The target is a Nif11 family protein from Burkholderiaceae, or possibly one domain of it. Its binding site is largely helical, with nonpolar side chains set among arginines and glutamates.

Target sequence: MTEKRKGGPLSNLAAMLGDNPEFRRMVAVRTGRPCETADDARACILERCGITSRADIDHVPEAEAEFHAAFRLPWMRWQREARR

The binder is an antibody Fv, starting from: VH: EVQLVESGGGLVQPGGSLRLSCAASGFTFSDFDMNWVRQAPGKGLEWVGEIRNKADNYTTHYAESVKGRFTISRDDSKNSLYLQMNSLKTEDTAVYYCARSSERYAYALNDEYRKDPWGQGTTVTVSS VL: DIVMTQTPLSLSVTPGQPASISCKSSQSLSDEGGYAQLNWVLQKPGQSPQRLIYEASNRLSGVPDRFSGSGSGTDFTLKISRVEAEDVGVYYCMQSYDDSTFGQGTKLEIK

In silico complex, binder last:
């Protein structure tokens, strides 16, 4: 049961990115699905990482790996490309 | 077991063209982004460019020194990476390496996916 | 263009002694999560390059633990706690934050 598992740096990052409208636009473009709210972003991250709580990103190795590959690293490149 | 083998190097005159190939084996080529890196005689390493995998629509990026003259492509069905070099200059003389990027898999549980092997290089000499 | 500056450009070290290589970037290499896109690459004599460190401090598999990376932002360091004969070669820092650029390289020799 993950009810009281403490989030860490990646959980905090995931929440911060989900609050960012440009991040949500990136997610929508890459998935082909609407991502208009922070709740949409949270749901997308949870589904893609195969978890039920963002705190699990910091505790489940497969979820951590997927978060980096599908969200953190693509977002870094997106910001660079958008500013060009 | 994982191998990258460059070929196609040689002597070419300034203004000429040359096409390098990199044959991949021992891994799922289509999963990985790929890079070209070169090293001029007696000099350090210089990144030439990258091509992303199919999931990132094969997006390419180039060093400013080669932009507009070099084109990176790949054929996943042939496990092959290519570098088309046009309008060659003497400063393009170098050993050219292909390298597999493990960046997207830095956190993967599969240890093999976390490695970023390099080929042995192929030599390009641009001289009159 | 992110410029990577290494110091020193050459090191001569007695086996068993420590070595330290500095790398500075012209701009921050950190993403929003604080992950620095800084790599260390070694090219041994007559061999192809091999990456040792990613994200400033994480060793790749098979890299001995006498190698350690540190730093953040624009200032990074590679340390070898006890240099061995097999460590000779040229060490490069490489940013992968915006495309890629290498430092000039630091040649490590055994004294």
């Amino acid at each position: 049961m993950t009810e009281k598992r403490k989030g860490g740096p990646l959980s905090n990052l995931a929440a911060m990115l989900g609050d960012n409208p440009e991040f949500r636009r990136m997610v929508a473009v890459r998935t082909g699905r609407p991502c208009e709210t922070a709740d949409d972003a949270r749901a997308c991250i949870l589904e893609r990482c195969g978890i039920t709580s963002r705190a699990d990103i910091d505790h489940v190795p497969e979820a951590e790996a997927e978060f980096h590959a599908a969200f953190r690293l693509p977002w870094m490149r997106w910001q660079r490309e958008a500013r060009r | 077991e994982v191998q990258l083998v460059e070929s196609g190097g040689g002597l070419v005159q300034p203004g000429g063209s040359l096409r390098l190939s990199c044959a991949a084996s021992g891994f799922t080529f289509s999963d990985f982004d790929m890079n070209w890196v070169r090293q001029a005689p007696g000099k350090g390493l210089e990144w030439v460019g990258e091509i992303r995998n199919k999931a990132d629509n094969y997006t390419t990026h180039y060093a400013e020194s080669v932009k507009g003259r070099f084109t990176i492509s790949r054929d996943d069905s042939k496990n092959s990476l290519y570098l088309q070099m046009n309008s060659l200059k003497t400063e393009d003389t170098a050993v050219y390496y292909c390298a597999r990027s493990s960046e997207r898999y830095a956190y993967a549980l599969n240890d093999e996916y976390r490695k970023d092997p390099w080929g042995q290089g192929t030599t390009v000499t641009v001289s009159s | 263009d992110i410029v990577m500056t290494q110091t020193p450009l050459s090191l001569s070290v007695t086996p068993g002694q420590p070595a330290s290589i500095s790398c500075k970037s012209s701009q921050s290499l950190s993403d929003e999560g604080g992950y620095a896109q800084l790599n260390w690459v070694l090219q041994k004599p007559g061999q192809s390059p091999q990456r040792l460190i990613y994200e400033a401090s994480n060793r790749l598999s098979g890299v001995p633990d006498r190698f350690s990376g540190s730093g953040s932002g624009t200032d990074f360091t590679l340390k070898i706690s006890r240099v061995e004969a097999e460590d000779v070669g040229v060490y490069y820092c490489m940013q992968s934050y915006d495309d890629s650029t290498f430092g000039q390289g630091t040649k490590l020799e055994i004294k």

None of these binders has been made or tested, so all structures and outcomes are computed rather than measured. Heavy and light chain residues carry the prefixes H: and L:, target residues carry none, and numbering is sequential along each chain. Each design is built on the best one so far, called the working design, and compared with it.

## Design 1: L:Glu55Gln

L:Glu55, in CDR-L2, forms a salt bridge with Arg72. Put simply, glutamine here is predicted to make the binder stick far less tightly. No reliable pose emerges, and the mutation is dropped. Glutamine preserves size and can still hydrogen bond, so the missing charge is the likely cause.

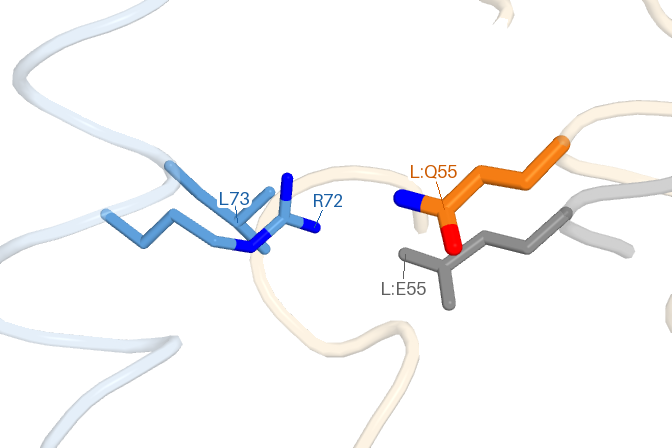
L:Glu55Gln beside Arg72 and Leu73, with the old side chain gray, the new one orange and target residues blue. Only one of the repeated predictions is pictured each time, with dashes for its possible hydrogen bonds; only those that persist from model to model count as bonds in the text.

## Design 2: L:Glu32Tyr

L:Glu32, in CDR-L1, rests against Met16 and hydrogen bonds to Trp75 and Gln79. Modelled against the target, the tyrosine variant shows essentially no change in affinity.

The ring lies against Leu13, Leu17 and Trp75. Elsewhere, L:Tyr97 gains a hydrogen bond to Arg83 and H:Tyr107 leaves Ala65. Nonpolar packing appears to replace polar contacts at about equal value, and the glutamate stays.

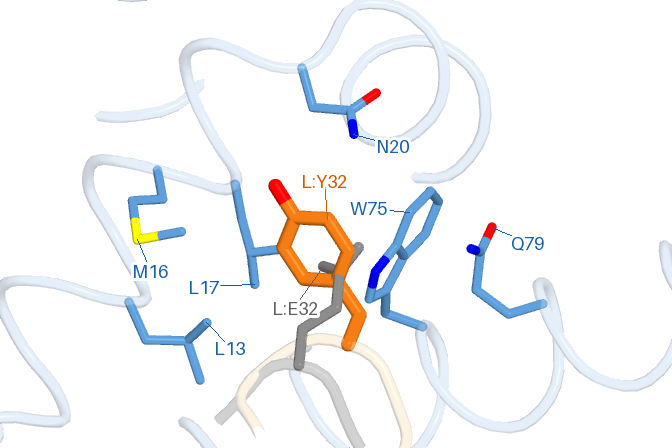
L:Glu32Tyr among Leu13, Met16, Leu17, Trp75 and Gln79.

## Design 3: H:Tyr107Val/L:Tyr35Pro

H:Tyr107, in CDR-H3, contacts Ala65 and His68, while L:Tyr35, in CDR-L1, contacts Leu10, His68 and Arg72. Against the target, the double mutant is predicted to perform far worse than the working design.

Its placement is uncertain, and it is set aside. Losing both rings around His68 probably costs packing, and proline may distort its loop, but these effects cannot be separated.

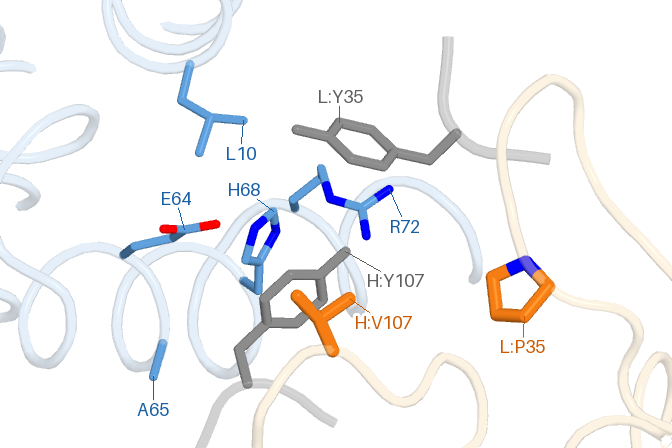
H:Tyr107Val/L:Tyr35Pro with Leu10, Ala65, His68 and Arg72.

## Design 4: H:Asp56Lys

H:Asp56, in CDR-H2, makes a salt bridge with Arg30. Swapping in lysine is expected to leave a much weaker binder. The model finds no convincing complex, plausibly because reversing the charge turns attraction to an arginine into repulsion. The aspartate is retained.

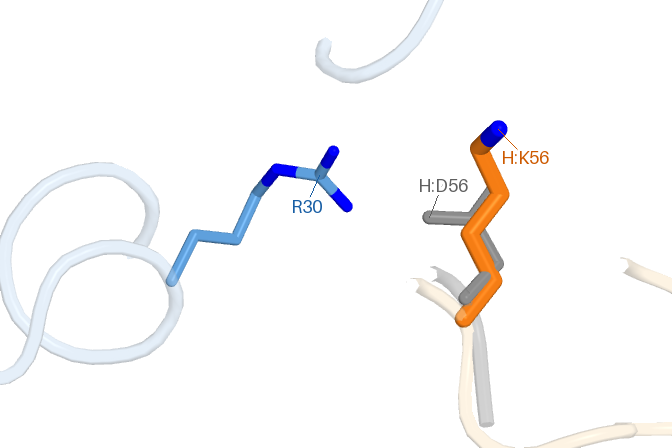
H:Asp56Lys near Arg30, with the variant laid onto the earlier design's pose.

## Design 5: H:Leu109Tyr/L:Gly33Ala

H:Leu109, in CDR-H3, only grazes Glu62, and L:Gly33, in CDR-L1, hardly reaches Leu13. The computed verdict on mutating both is beneficial, and this becomes the working design.

H:Tyr109 lies against Glu62 and hydrogen bonds to its backbone, while L:Ala33 meets Leu13 and Arg72. H:Tyr107 gains a hydrogen bond to Arg72, and L:Glu32 packs against Gln79. In exchange, L:Asp31 loses its Arg72 salt bridge and its packing with Met76, and L:Tyr35 leaves Leu10. Both larger residues seem to fill spare room, though neither can be credited alone.

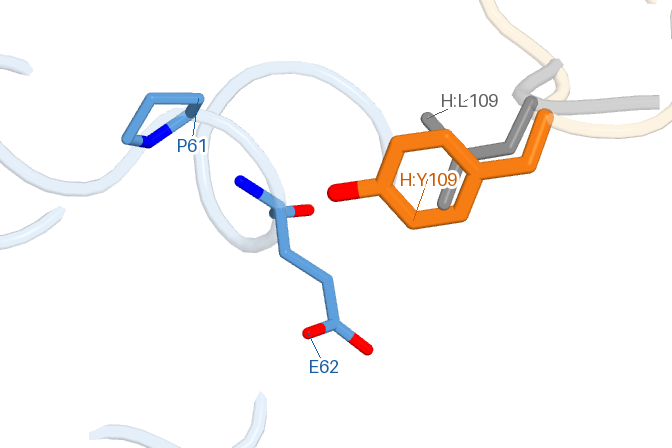
H:Leu109Tyr beside Pro61 and Glu62, with the old binder laid onto the new pose.

## Design 6: H:Tyr107Asn/L:Glu55Asp

H:Tyr107 now sits against His68 and Leu73 and hydrogen bonds to Arg72, the salt bridge partner of L:Glu55. The prediction for shortening both residues is a probable impairment, and a large one.

No dependable pose results, and neither mutation is kept. Asparagine lacks the broad face of the ring, and aspartate keeps the charge with less reach. Either could weaken the hold around Arg72.

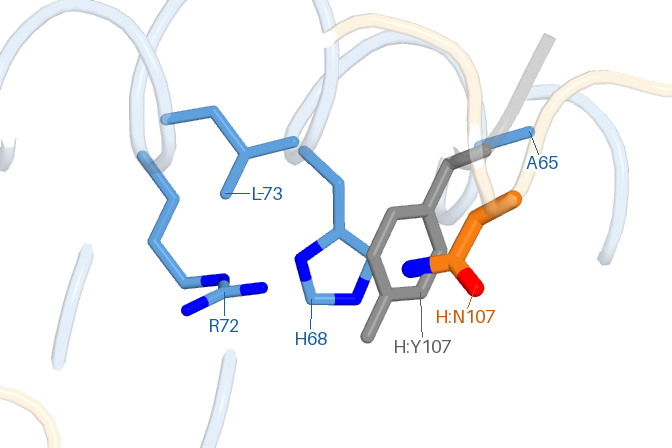
H:Tyr107Asn with Ala65, His68, Arg72 and Leu73.

## Design 7: H:Ala106Tyr

H:Ala106, in CDR-H3, brushes Leu73. In short, the binder is predicted to stick about as tightly with tyrosine as before. The ring finds no lasting target contact, which suggests that added bulk is of little use without a partner. Alanine remains.

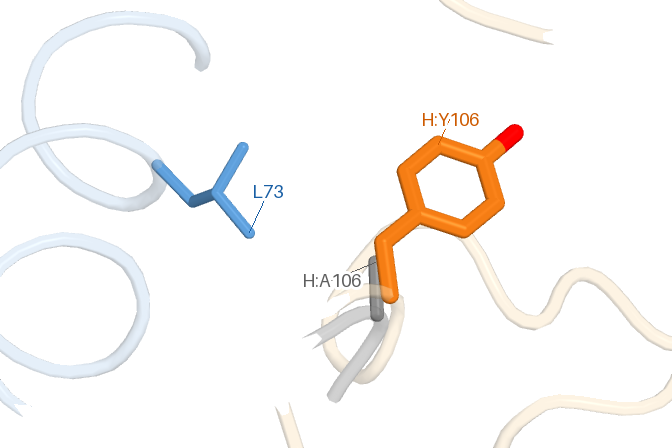
H:Ala106Tyr near Leu73.

## Design 8: H:Glu103Asp

H:Glu103, in CDR-H3, lies along Met76 and forms a salt bridge with Arg80. Assessed against the target, the aspartate variant shows a large loss in predicted affinity.

The shorter acid merely skims Leu73 and Arg77. H:Tyr107 loses its hydrogen bond to Arg72, and H:Arg52 comes near the similarly charged Arg80, although L:Asp31 regains its Arg72 salt bridge. Glutamate stays: its extra methylene apparently provides both packing and the reach to Arg80.

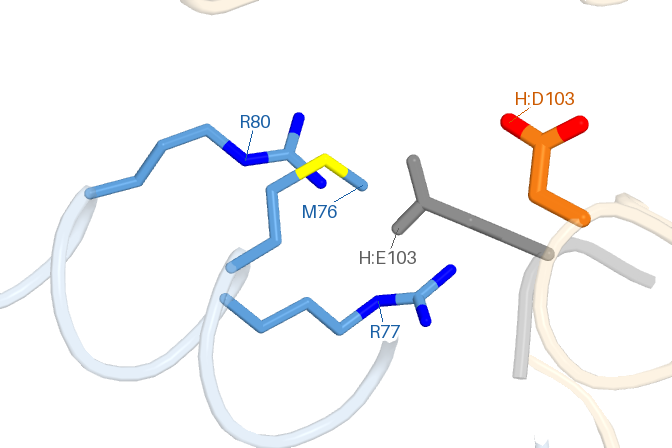
H:Glu103Asp with Met76, Arg77 and Arg80.

## Design 9: H:Glu103Trp/H:Ala106Thr

These CDR-H3 mutations replace the glutamate that engages Met76 and Arg80 and the alanine that brushes Leu73. In the model, the variant performs far worse than the working design.

It cannot be placed reliably and is discarded. Tryptophan removes the charge and adds bulk where even aspartate fares poorly, making it the likelier cause, but threonine may contribute.

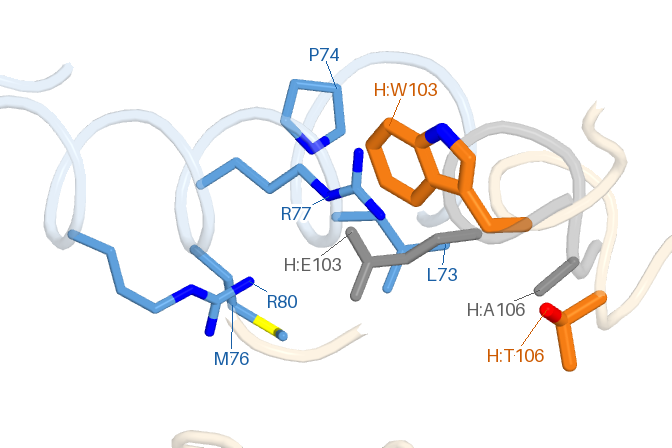
H:Glu103Trp/H:Ala106Thr with Leu73, Met76, Arg77 and Arg80.

## Design 10: H:Tyr107Leu/L:Asp31Leu

H:Tyr107 engages His68, Arg72 and Leu73, whereas L:Asp31, in CDR-L1, now has only marginal contact with Arg72 and Met76. Putting leucine at both positions is expected to give a far weaker binder.

The binding pose is unresolved, and the pair is rejected. Leucine is nonpolar but cannot supply tyrosine's flat ring or hydroxyl. Removing an acid near Arg72 may add to the cost.

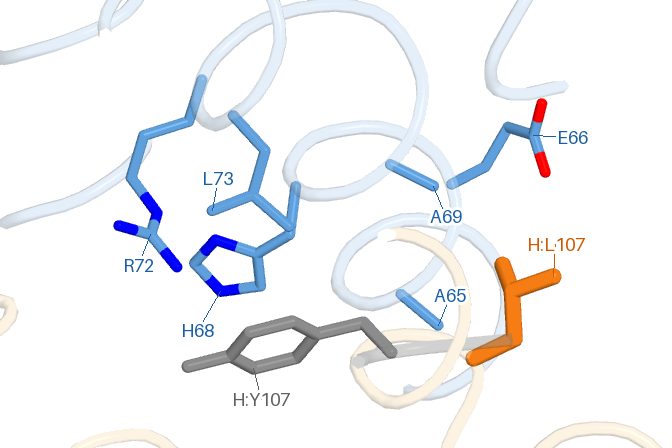
H:Tyr107Leu with Ala65, His68, Ala69, Arg72 and Leu73.

## Design 11: H:Ala55Tyr/L:Ser96Glu

H:Ala55, in CDR-H2, has no consistent target contact, while L:Ser96, in CDR-L3, hydrogen bonds to Arg80 through its backbone. The computed verdict on this variant is strongly detrimental, so the working design stands.

H:Tyr55 only just reaches Arg30, and L:Glu96 grazes Met76 without the Arg80 bond. L:Tyr97 picks up a backbone bond to Arg80, and L:Asp31 recovers Arg72 and Met76. However, H:Glu103 loses Met76 and Arg80, and H:Tyr109 loses its packing with Glu62. One or both mutations seem to unsettle CDR-H3.

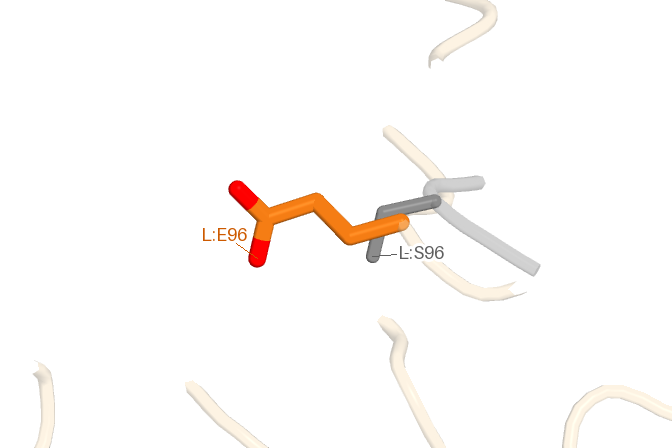
L:Ser96Glu, with the old binder laid onto the new pose and no target residue close enough to draw.

## Design 12: L:Asp98Gly

L:Asp98, in CDR-L3, pairs with Arg84 in the starting design but has no stable partner in the working design. With glycine here, the prediction is a probable improvement, and the mutation is carried forward.

L:Gly98 makes only glancing contact with Arg80 and Arg84, which does not explain the gain. Greater backbone freedom in the loop is one possibility.

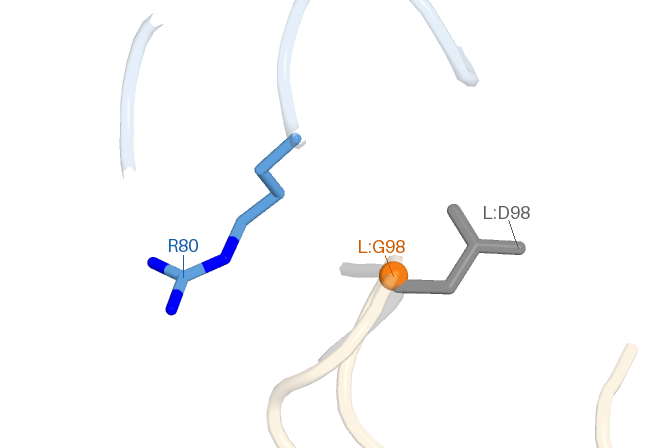
L:Asp98Gly near Arg80.

## Design 13: H:Asp56Tyr/L:Glu55Ile

H:Asp56 now forms its salt bridge with Arg77, and L:Glu55 still pairs with Arg72. Put simply, these mutations are predicted to make the binder stick far less tightly.

No trustworthy complex emerges, and both acids stay. Neither replacement can balance an arginine's charge, a likely reason that agrees with the single mutations in designs 1 and 4.

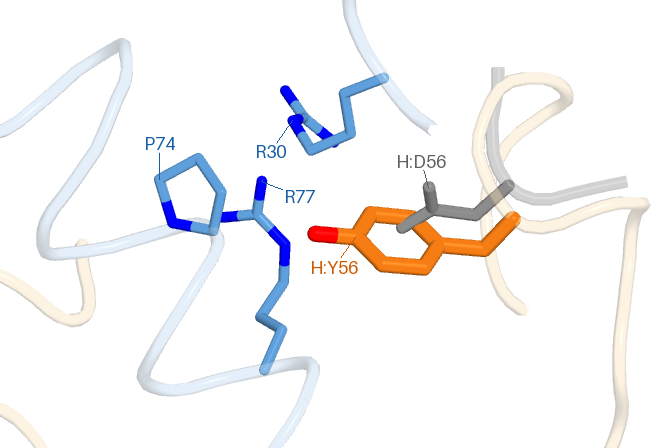
H:Asp56Tyr with Arg30, Pro74 and Arg77, the variant laid onto the earlier design's pose.

## Design 14: H:Thr59Tyr/L:Tyr97Asp

H:Thr59, in CDR-H2, lightly touches Glu81. L:Tyr97, in CDR-L3, rests against Arg83 and makes a backbone hydrogen bond to it. Modelled against the target, the double mutant shows a large loss in affinity.

Its pose is uncertain, and it is dropped. Aspartate may fail to replace the ring's packing despite complementing the charge of Arg83, or the new tyrosine may crowd the interface.

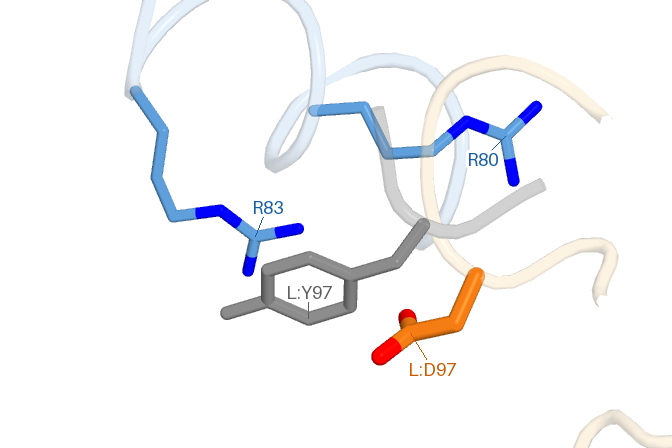
L:Tyr97Asp with Arg80 and Arg83.

## Design 15: L:Ser96Gly

L:Ser96 still makes its backbone hydrogen bond to Arg80. Against the target, the glycine variant is predicted to perform on par with the working design, and serine is retained.

Glycine makes the same bond, so the hydroxyl appears dispensable. The bond's loss in design 11 could reflect glutamate's size or charge, or the accompanying mutation.

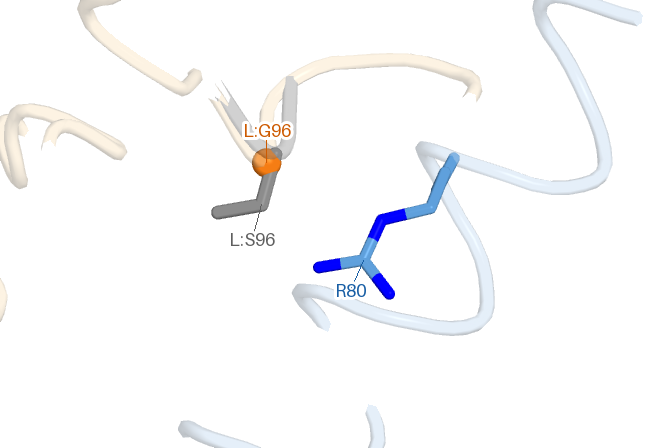
L:Ser96Gly beside Arg80.

## Design 16: H:Arg52Tyr

H:Arg52, in CDR-H2, forms a salt bridge with Glu81 and lies near the positive charges of Arg77 and Arg84. Swapping in tyrosine is expected to give a stronger binder, and the mutation is kept.

H:Tyr52 packs against Arg77 and Glu81 and hydrogen bonds to Glu81 and Arg84, while L:Tyr35 gains packing with His68. The neutral ring probably relieves repulsion while preserving a polar link to Glu81.

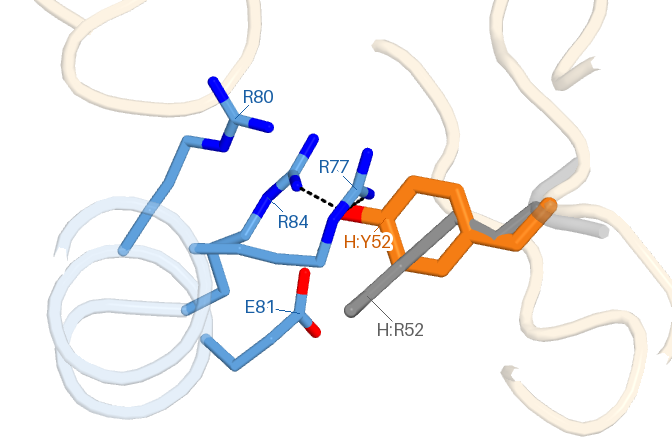
H:Arg52Tyr with Arg77, Arg80, Glu81 and Arg84.

## What this target wants

Design 16 is the best overall, with far better predicted binding than the start. It carries H:Arg52Tyr/H:Leu109Tyr/L:Gly33Ala/L:Asp98Gly.

Final sequence: VH: EVQLVESGGGLVQPGGSLRLSCAASGFTFSDFDMNWVRQAPGKGLEWVGEIYNKADNYTTHYAESVKGRFTISRDDSKNSLYLQMNSLKTEDTAVYYCARSSERYAYAYNDEYRKDPWGQGTTVTVSS VL: DIVMTQTPLSLSVTPGQPASISCKSSQSLSDEAGYAQLNWVLQKPGQSPQRLIYEASNRLSGVPDRFSGSGSGTDFTLKISRVEAEDVGVYYCMQSYGDSTFGQGTKLEIK

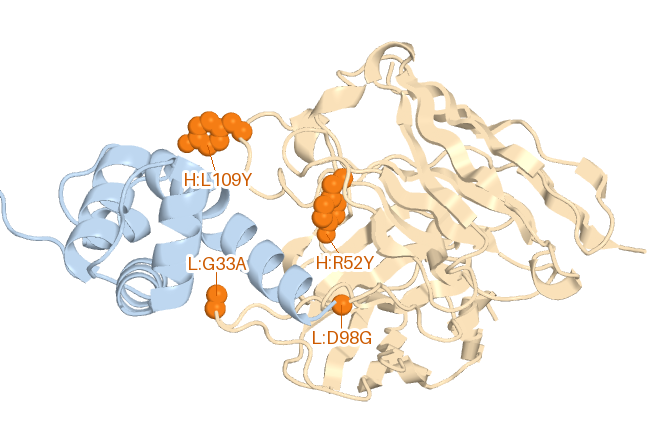
The final complex, with the target pale blue, the binder pale orange and side chains that differ from the start as orange spheres.

The predictions favor acids placed to reach the target's arginines. The clearest cases are L:Glu55 with Arg72, H:Glu103 with Arg77 and Arg80, and H:Asp56 with Arg77. In the final model H:Asp33 also pairs with Arg77, and H:Glu50 and L:Asp99 with Arg84, though no mutation probes them.

They also favor tyrosines that pack against the helical surface. H:Tyr52 has direct support, whereas H:Tyr107, L:Tyr35 and L:Tyr97 are mutated only alongside other positions. H:Tyr109 and L:Ala33 help as a pair, although only the alanine remains among the main final contacts. Glycine is preferred to aspartate at L:98, while glycine at L:96 and tyrosine at L:32 or H:106 are merely tolerated.

The predictions argue against shortening H:Glu103, neutralizing L:Glu55, stripping away the interface rings, or placing positive charge at H:52 or H:56. What they favor on this arginine-rich surface is negative charge with enough reach, supported by neutral aromatic packing.